Interviewer: The target is a peptidase from Dulem virus 264: MDFKQNITEHFKLSEFVTTTFDRDKLRLEFLAENDVLFRKGELDMIYRFGRLAGALEYIRKFCGAPIIILSCYRSSRVNKLVHGSKTSQHRTGSAVDFFCPSMRADDFFSLVKRALEFHNIEYDQLIFYSRRGFVHLGLFRYNIGTSIRRPSRRMIIYK

The starting minibinder is: MKIEKKFLFFQVFEIKVDGQNATLDLILYKDILRVSIVKNNASIPSLVIKIPLSDVDGKPEHEGFDEDIDYKELKEEIKEKIKIFLSKLKKKR

Modelled complex:
Amino acid sequence: MDFKQNITEHFKLSEFVTTTFDRDKLRLEFLAENDVLFRKGELDMIYRFGRLAGALEYIRKFCGAPIIILSCYRSSRVNKLVHGSKTSQHRTGSAVDFFCPSMRADDFFSLVKRALEFHNIEYDQLIFYSRRGFVHLGLFRYNIGTSIRRPSRRMIIYK
Amino acid sequence: MKIEKKFLFFQVFEIKVDGQNATLDLILYKDILRVSIVKNNASIPSLVIKIPLSDVDGKPEHEGFDEDIDYKELKEEIKEKIKIFLSKLKKKR
């Protein structure tokens, strides 16, 4: 898999399979965990990265500044290491942690909220980690073969 | 490593559908191009199409969608984005 490919104008596939610990091992774990699904033609994880990248493009355009992704997909190993919930949206590639290096974290979070409202973007959770200075955006888990509609929670959480 | 999925190509375009923001997701895996349209990151796609590369101008196979979307109204934009996507792949991917 070419992790250097751009999936949107400003975001590469590699940015959705990244961590601060052991990026190369995470990519191997991603391929190992998803190889069986990919062989069956079940590409939902790739579609979920697309939805996150699209949302981030709208946020980036609204904010007028670059966005850095800290985390998206987590393997079972990485999720345990960061003490993530067993049901973490990162486990299914449905959440992204990100920040804007060119502005204060609280100013950035205010712009993120406004961007999501302005573009009428559906989301499940939006979390501000004020002490660590980043934003978590969780979308509904995208499943291409389902007609089950999930309610829009649009929960905003301050941590 | 020969186990890598080097035939997986992926592109997302920002588009407009009925004046609203949407994304057009193009995923090529093996010889099947999957096209998905998601309005404002809705919880389900409005349109999903599967197109064999041997038949890019053929009749698409639908996999689930919003019946209110007229595929024919989006056909020109979808074809344009597919052309852009495929032209990037012809540069030796």

Designer: Every structure and outcome here is a computed prediction, with no laboratory measurement behind it.

Interviewer: The first candidate changes the binder by I27L and P45S. What happens?

Designer: I27 rests against target I46 and Y47, and P45 against target Y142. The modelled interface deteriorates sharply, leaving no reliable placement for the binder. Leucine's different branching may fit poorly, or losing proline may loosen the loop.

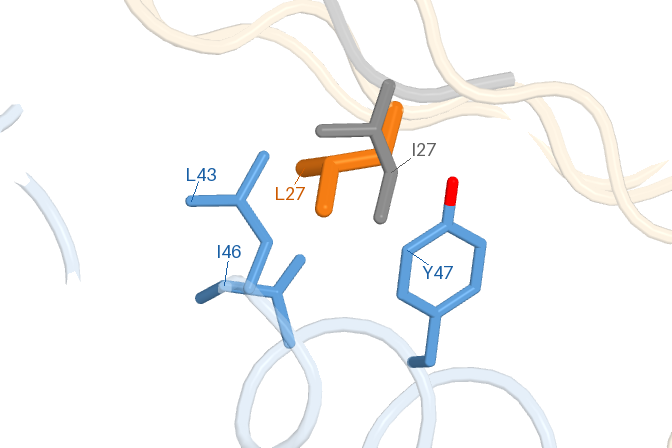
I27L overlaid on the earlier pose near target L43, I46 and Y47, with the old side chain gray, the new one orange and target residues blue. Only one of the repeated predictions is pictured each time, with dashes for its possible hydrogen bonds; the text counts only contacts that most of the models share.

Interviewer: What about E14Y with N41A?

Designer: E14 touches target Y58 and forms a salt bridge with K61, though near the like-charged E57. Binder N41 touches target I121, and its backbone hydrogen-bonds to R51. This candidate comes out behind in the prediction. Its pose is uncertain, so a lost salt bridge is only one possible cause.

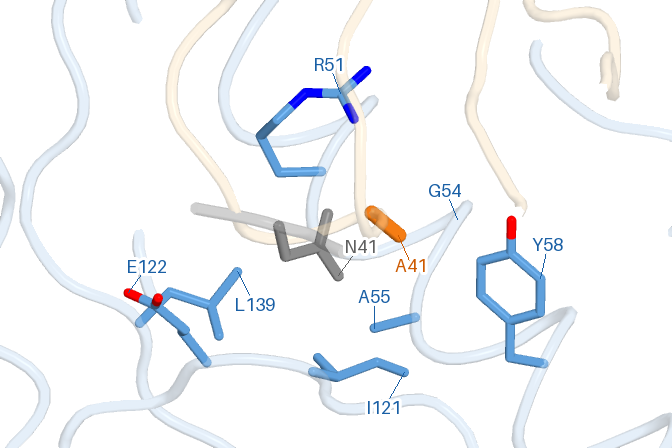
N41A near target R51, I121 and E122.

Interviewer: And E4W with I27A?

Designer: E4 only grazes target M1, while I27 covers target I46 and Y47. The pair is predicted to destabilize the complex greatly, and no dependable pose emerges. Both candidates altering I27 suggest its shape matters, though neither isolates it.

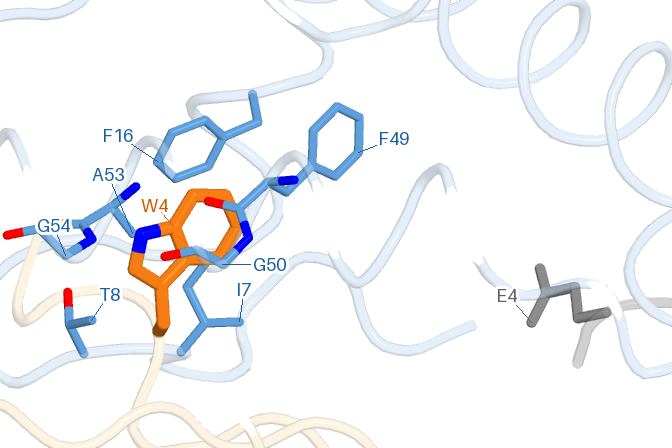
E4W overlaid on the earlier pose, with target I7, T8 and F49.

Interviewer: How do Y29F and P45E fare?

Designer: Y29 lies against target F38 and L43 and hydrogen-bonds to the F38 backbone; P45 meets target Y142. The candidate badly underperforms in silico, with no settled pose. Phenylalanine lacks the hydroxyl for that bond, but replacing the proline could also be responsible.

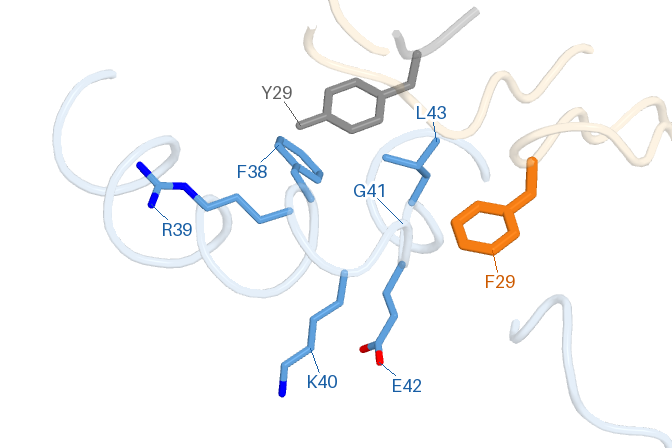
Y29F overlaid on the earlier pose, beside target F38 and L43.

Interviewer: What do N40M and N41S do?

Designer: In this binder loop, N40 touches target N120 and pairs backbones with E122, while N41 contacts target R51 and I121. The modelled interaction gets much stronger, making this the running best. M40 keeps the backbone bond and nestles against target A55, Y58 and I121, and S41 pairs backbones with target N120. Flexible, nonpolar methionine plausibly suits that hydrophobic patch, though serine may share the credit.

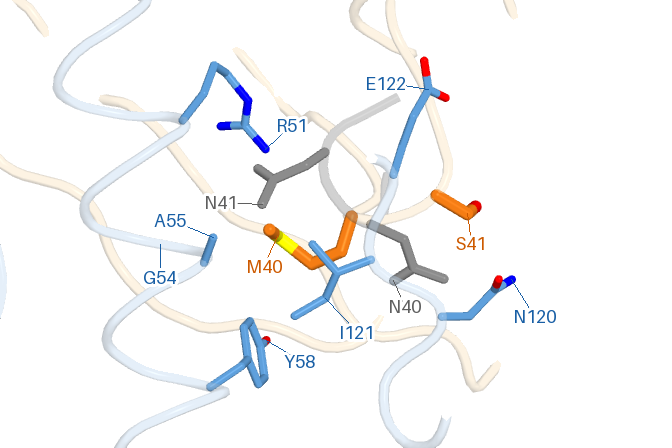
N40M and N41S among target A55, Y58, N120, I121 and E122.

Interviewer: What comes of L8V and F10N?

Designer: L8 touches target M1 and I46; F10 covers target I7, I46 and G50. The prediction is about level, so the running best stays. V8 keeps both packing partners. N10 covers less surface but hydrogen-bonds to the target's I46 backbone, which may compensate.

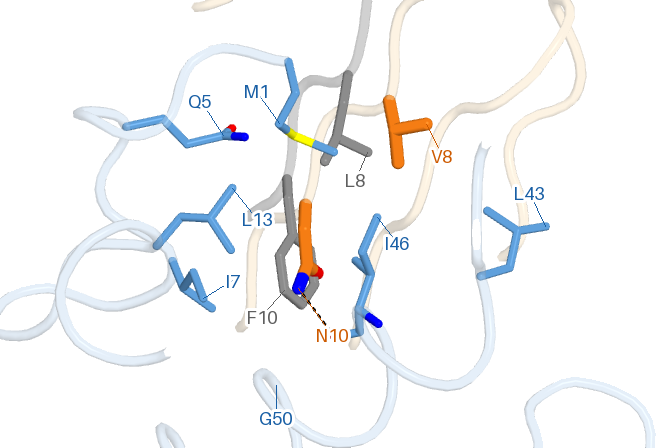
L8V and F10N near target M1, I7, I46 and G50.

Interviewer: Suppose the changes are I3L, F9N and M40Q?

Designer: I3 has no lasting target contact, F9 brushes target Q5, and M40 occupies the hydrophobic patch. This comes out far behind in the prediction, without a trustworthy pose. A polar amide replacing methionine is my main suspect, but the other changes could disturb the binder's fold.

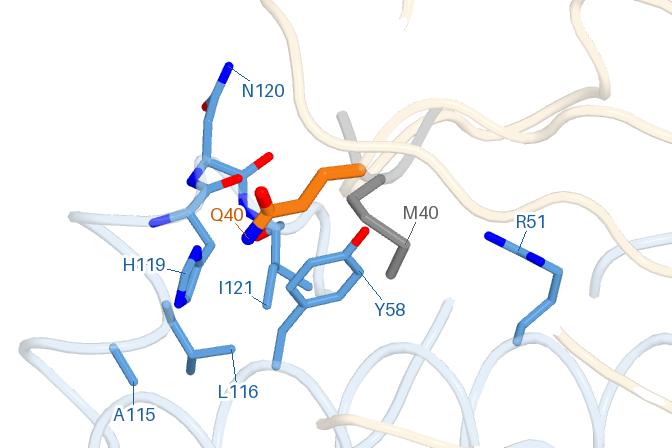
M40Q overlaid on the earlier pose, near target Y58, H119 and I121.

Interviewer: And T23N with M40N?

Designer: T23 hydrogen-bonds to target R51, and M40 lies against target A55, Y58 and I121. The modelled interaction gets weaker. N23 merely skims the target, N40 misses target A55 despite bonding to the H119 backbone, and binder A22 loses its backbone bond to target Y58. Reduced packing and lost bonds may both contribute.

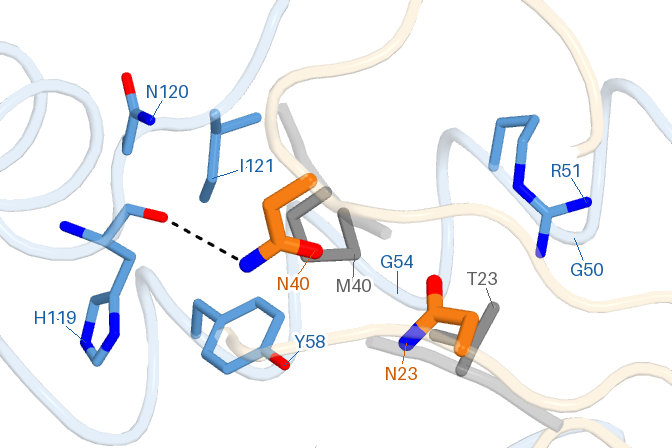
M40N and T23N with target R51, Y58, H119 and I121.

Interviewer: How about Q11M, V38Q and I44Q together?

Designer: In the running best, Q11 bonds to the target's N6 backbone, V38 touches target R51, and I44 touches target S147. The modelled interface improves, and all three carry forward. M11 and Q44 make only glancing contact, but Q38 keeps the packing, hydrogen-bonds to target Y47 and reaches R51 through its backbone. That makes Q38 the likeliest contributor, even as binder D25 loses its salt bridge to target R51.

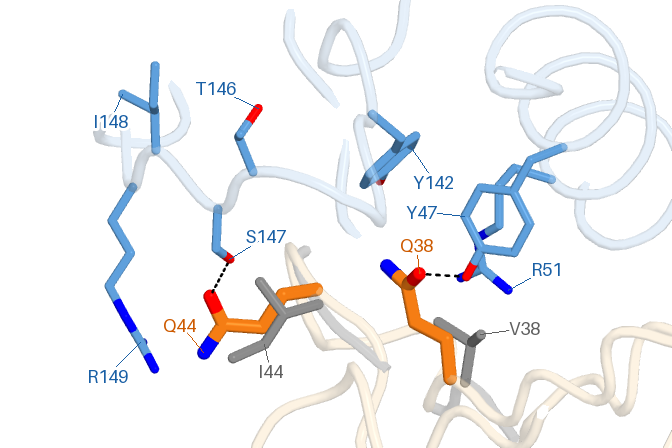
I44Q and V38Q near target Y47, R51, S147 and R149.

Interviewer: What follows from V12S and Q38Y?

Designer: V12 pairs backbones with target I7 and touches T8 and G50; Q38 engages target Y47 and R51. These changes are predicted to destabilize the complex severely, leaving its arrangement unresolved. Serine may support the strand less well than valine, or tyrosine may be too bulky.

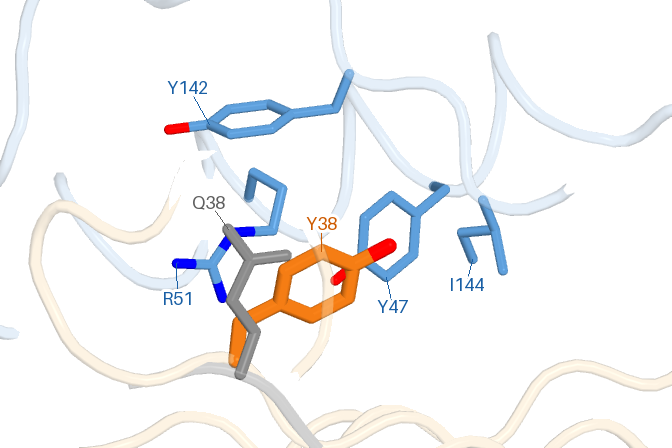
Q38Y overlaid on the earlier pose, beside target Y47 and R51.

Interviewer: Where do K6R, F9Y and I15L land?

Designer: K6 has no stable target partner, F9 leans on target Q5, and I15's backbone bonds to target Y58. The modelled interaction is essentially unchanged, and none is kept. R6 reaches target R39, where repulsion may offset the added packing. Y9 makes lighter contact, and L15 preserves the backbone bond.

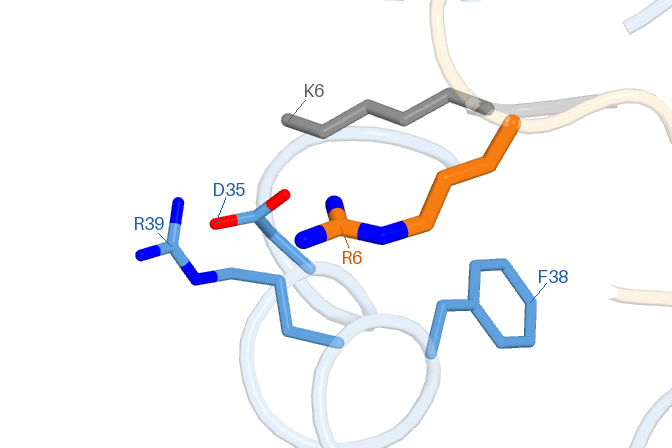
K6R near target D35, F38 and R39.

Interviewer: What about N21M, Q38E and K92D?

Designer: N21 touches target Y58 and bonds to H119, Q38 bonds to target Y47 and R51, and K92, on the binder's helix, forms a salt bridge with target D2. The candidate underperforms heavily in silico. E38 gains a salt bridge to target R51, but M21 loses its hydrogen bond and D92 puts a negative charge beside target D2. Those costs may outweigh the new bridge.

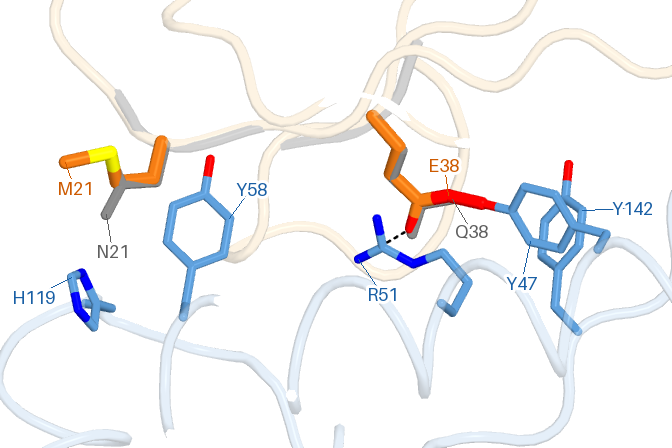
Q38E and N21M with target Y47, R51, Y58 and H119.

Interviewer: And S36I with S43V?

Designer: Both serines scarcely reach the target, S36 near its Y47 and I144, and S43 near its F140 and Y142. This comes out ahead in the prediction and becomes the running best. I36 presses against target Y47 and I144, while V43 fits among target E122, F140, R149 and P151. Larger nonpolar side chains probably fill space that serine leaves empty. Binder D25 also regains its bridge to target R51, although I27 loses contact with target Y47.

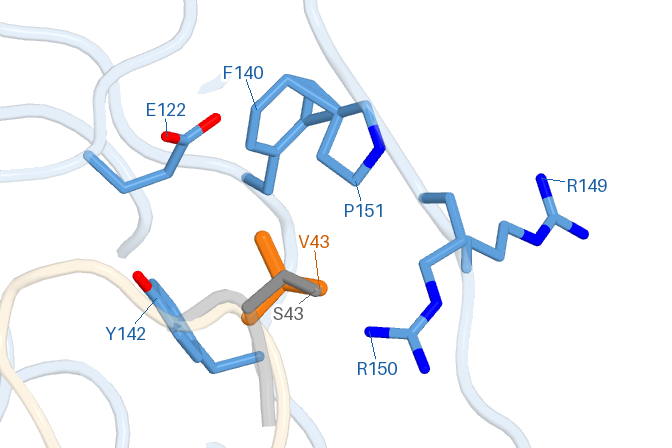
S43V among target E122, F140, R149 and P151.

Interviewer: What is the effect of D25I and E73K?

Designer: D25 holds that salt bridge, and E73 has no regular target contact. The candidate roughly ties in silico, so the running best stands. I25 lies against target Y47 and G50, apparently trading a charge pair for comparably useful packing.

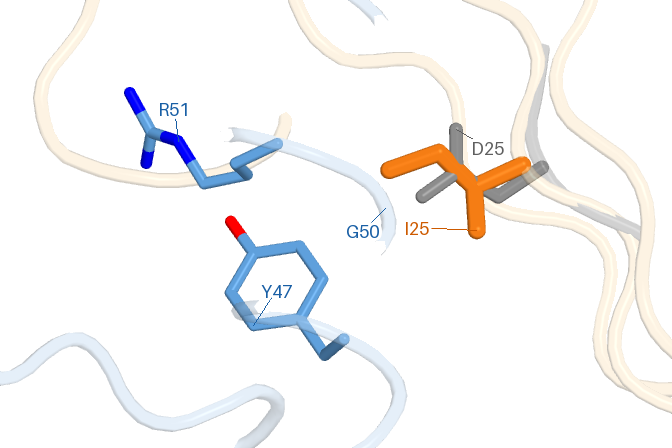
D25I beside target Y47, G50 and R51.

Interviewer: How do M40G and V43S compare?

Designer: M40 covers the patch around target I121, and V43 the one around target F140. The modelled interface deteriorates greatly, with no convincing pose. Trimming both side chains probably removes the loop's anchors, and glycine adds flexibility. Earlier designs dock with S43, so that reversal alone seems an unlikely explanation.

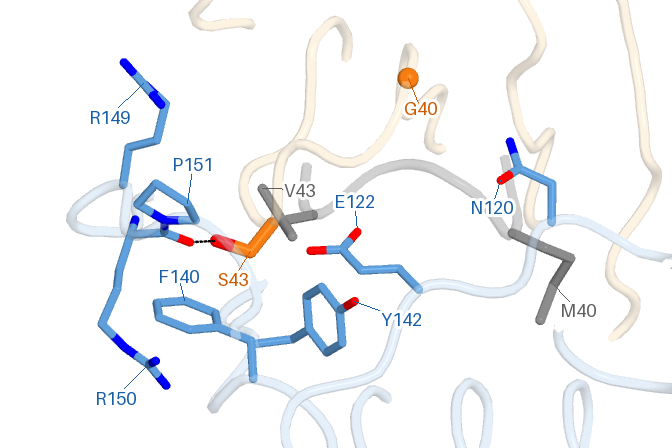
V43S and M40G with target N120, E122, F140 and P151.

Interviewer: And L8I with K92V?

Designer: L8 touches target M1 and I46, with a backbone bond to Q5, and K92 pairs with target D2. The modelled interaction gets far weaker, and the binder's placement is unclear. Valine is tolerated at position 8 in an earlier candidate, whereas both candidates replacing K92 fall far behind. That points toward the lost salt bridge without isolating it.

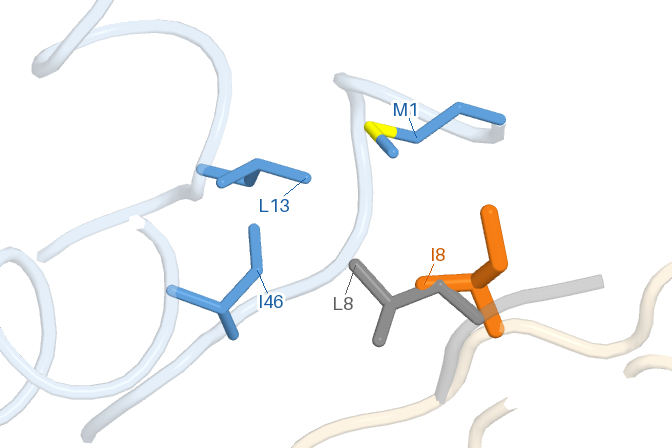
L8I overlaid on the earlier pose, near target M1, L13 and I46.

Interviewer: Which design is best overall?

Designer: The one carrying Q11M, S36I, V38Q, N40M, N41S, S43V and I44Q. It has a confidently modelled interface and far outperforms the start in silico. Its sequence is: MKIEKKFLFFMVFEIKVDGQNATLDLILYKDILRVIIQKMSAVQPSLVIKIPLSDVDGKPEHEGFDEDIDYKELKEEIKEKIKIFLSKLKKKR

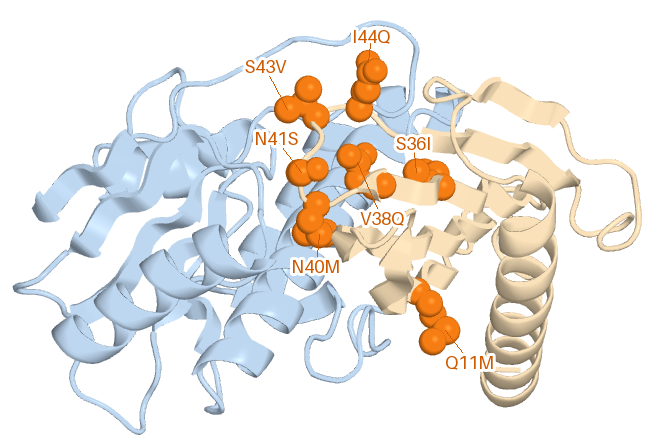
The whole final complex, with the target pale blue, the binder pale orange and side chains that differ from the start as orange spheres.

Interviewer: So what does this target want from a binder?

Designer: The predictions favor nonpolar side chains on several patches: methionine at binder position 40 against target A55, Y58 and I121, isoleucine at 36 against target Y47 and I144, and valine at 43 against target F140 and P151. They also favor keeping I27 on target I46 and Y29 on target F38 and L43.

Around that packing, they favor backbone pairing from binder positions 12, 40 and 41 to target I7, E122 and N120, respectively. Amides at 38 and 21 supply hydrogen bonds to target Y47 and H119, and lysine at 92 complements target D2. Binder positions 10 and 25 appear to accept either polar or nonpolar contacts.

The predictions argue against a polar or tiny residue at binder position 40, reshaping I27, replacing P45 or K92, and putting serine at 12 or tyrosine at 38. Because every candidate combines changes, each of these preferences remains an inference.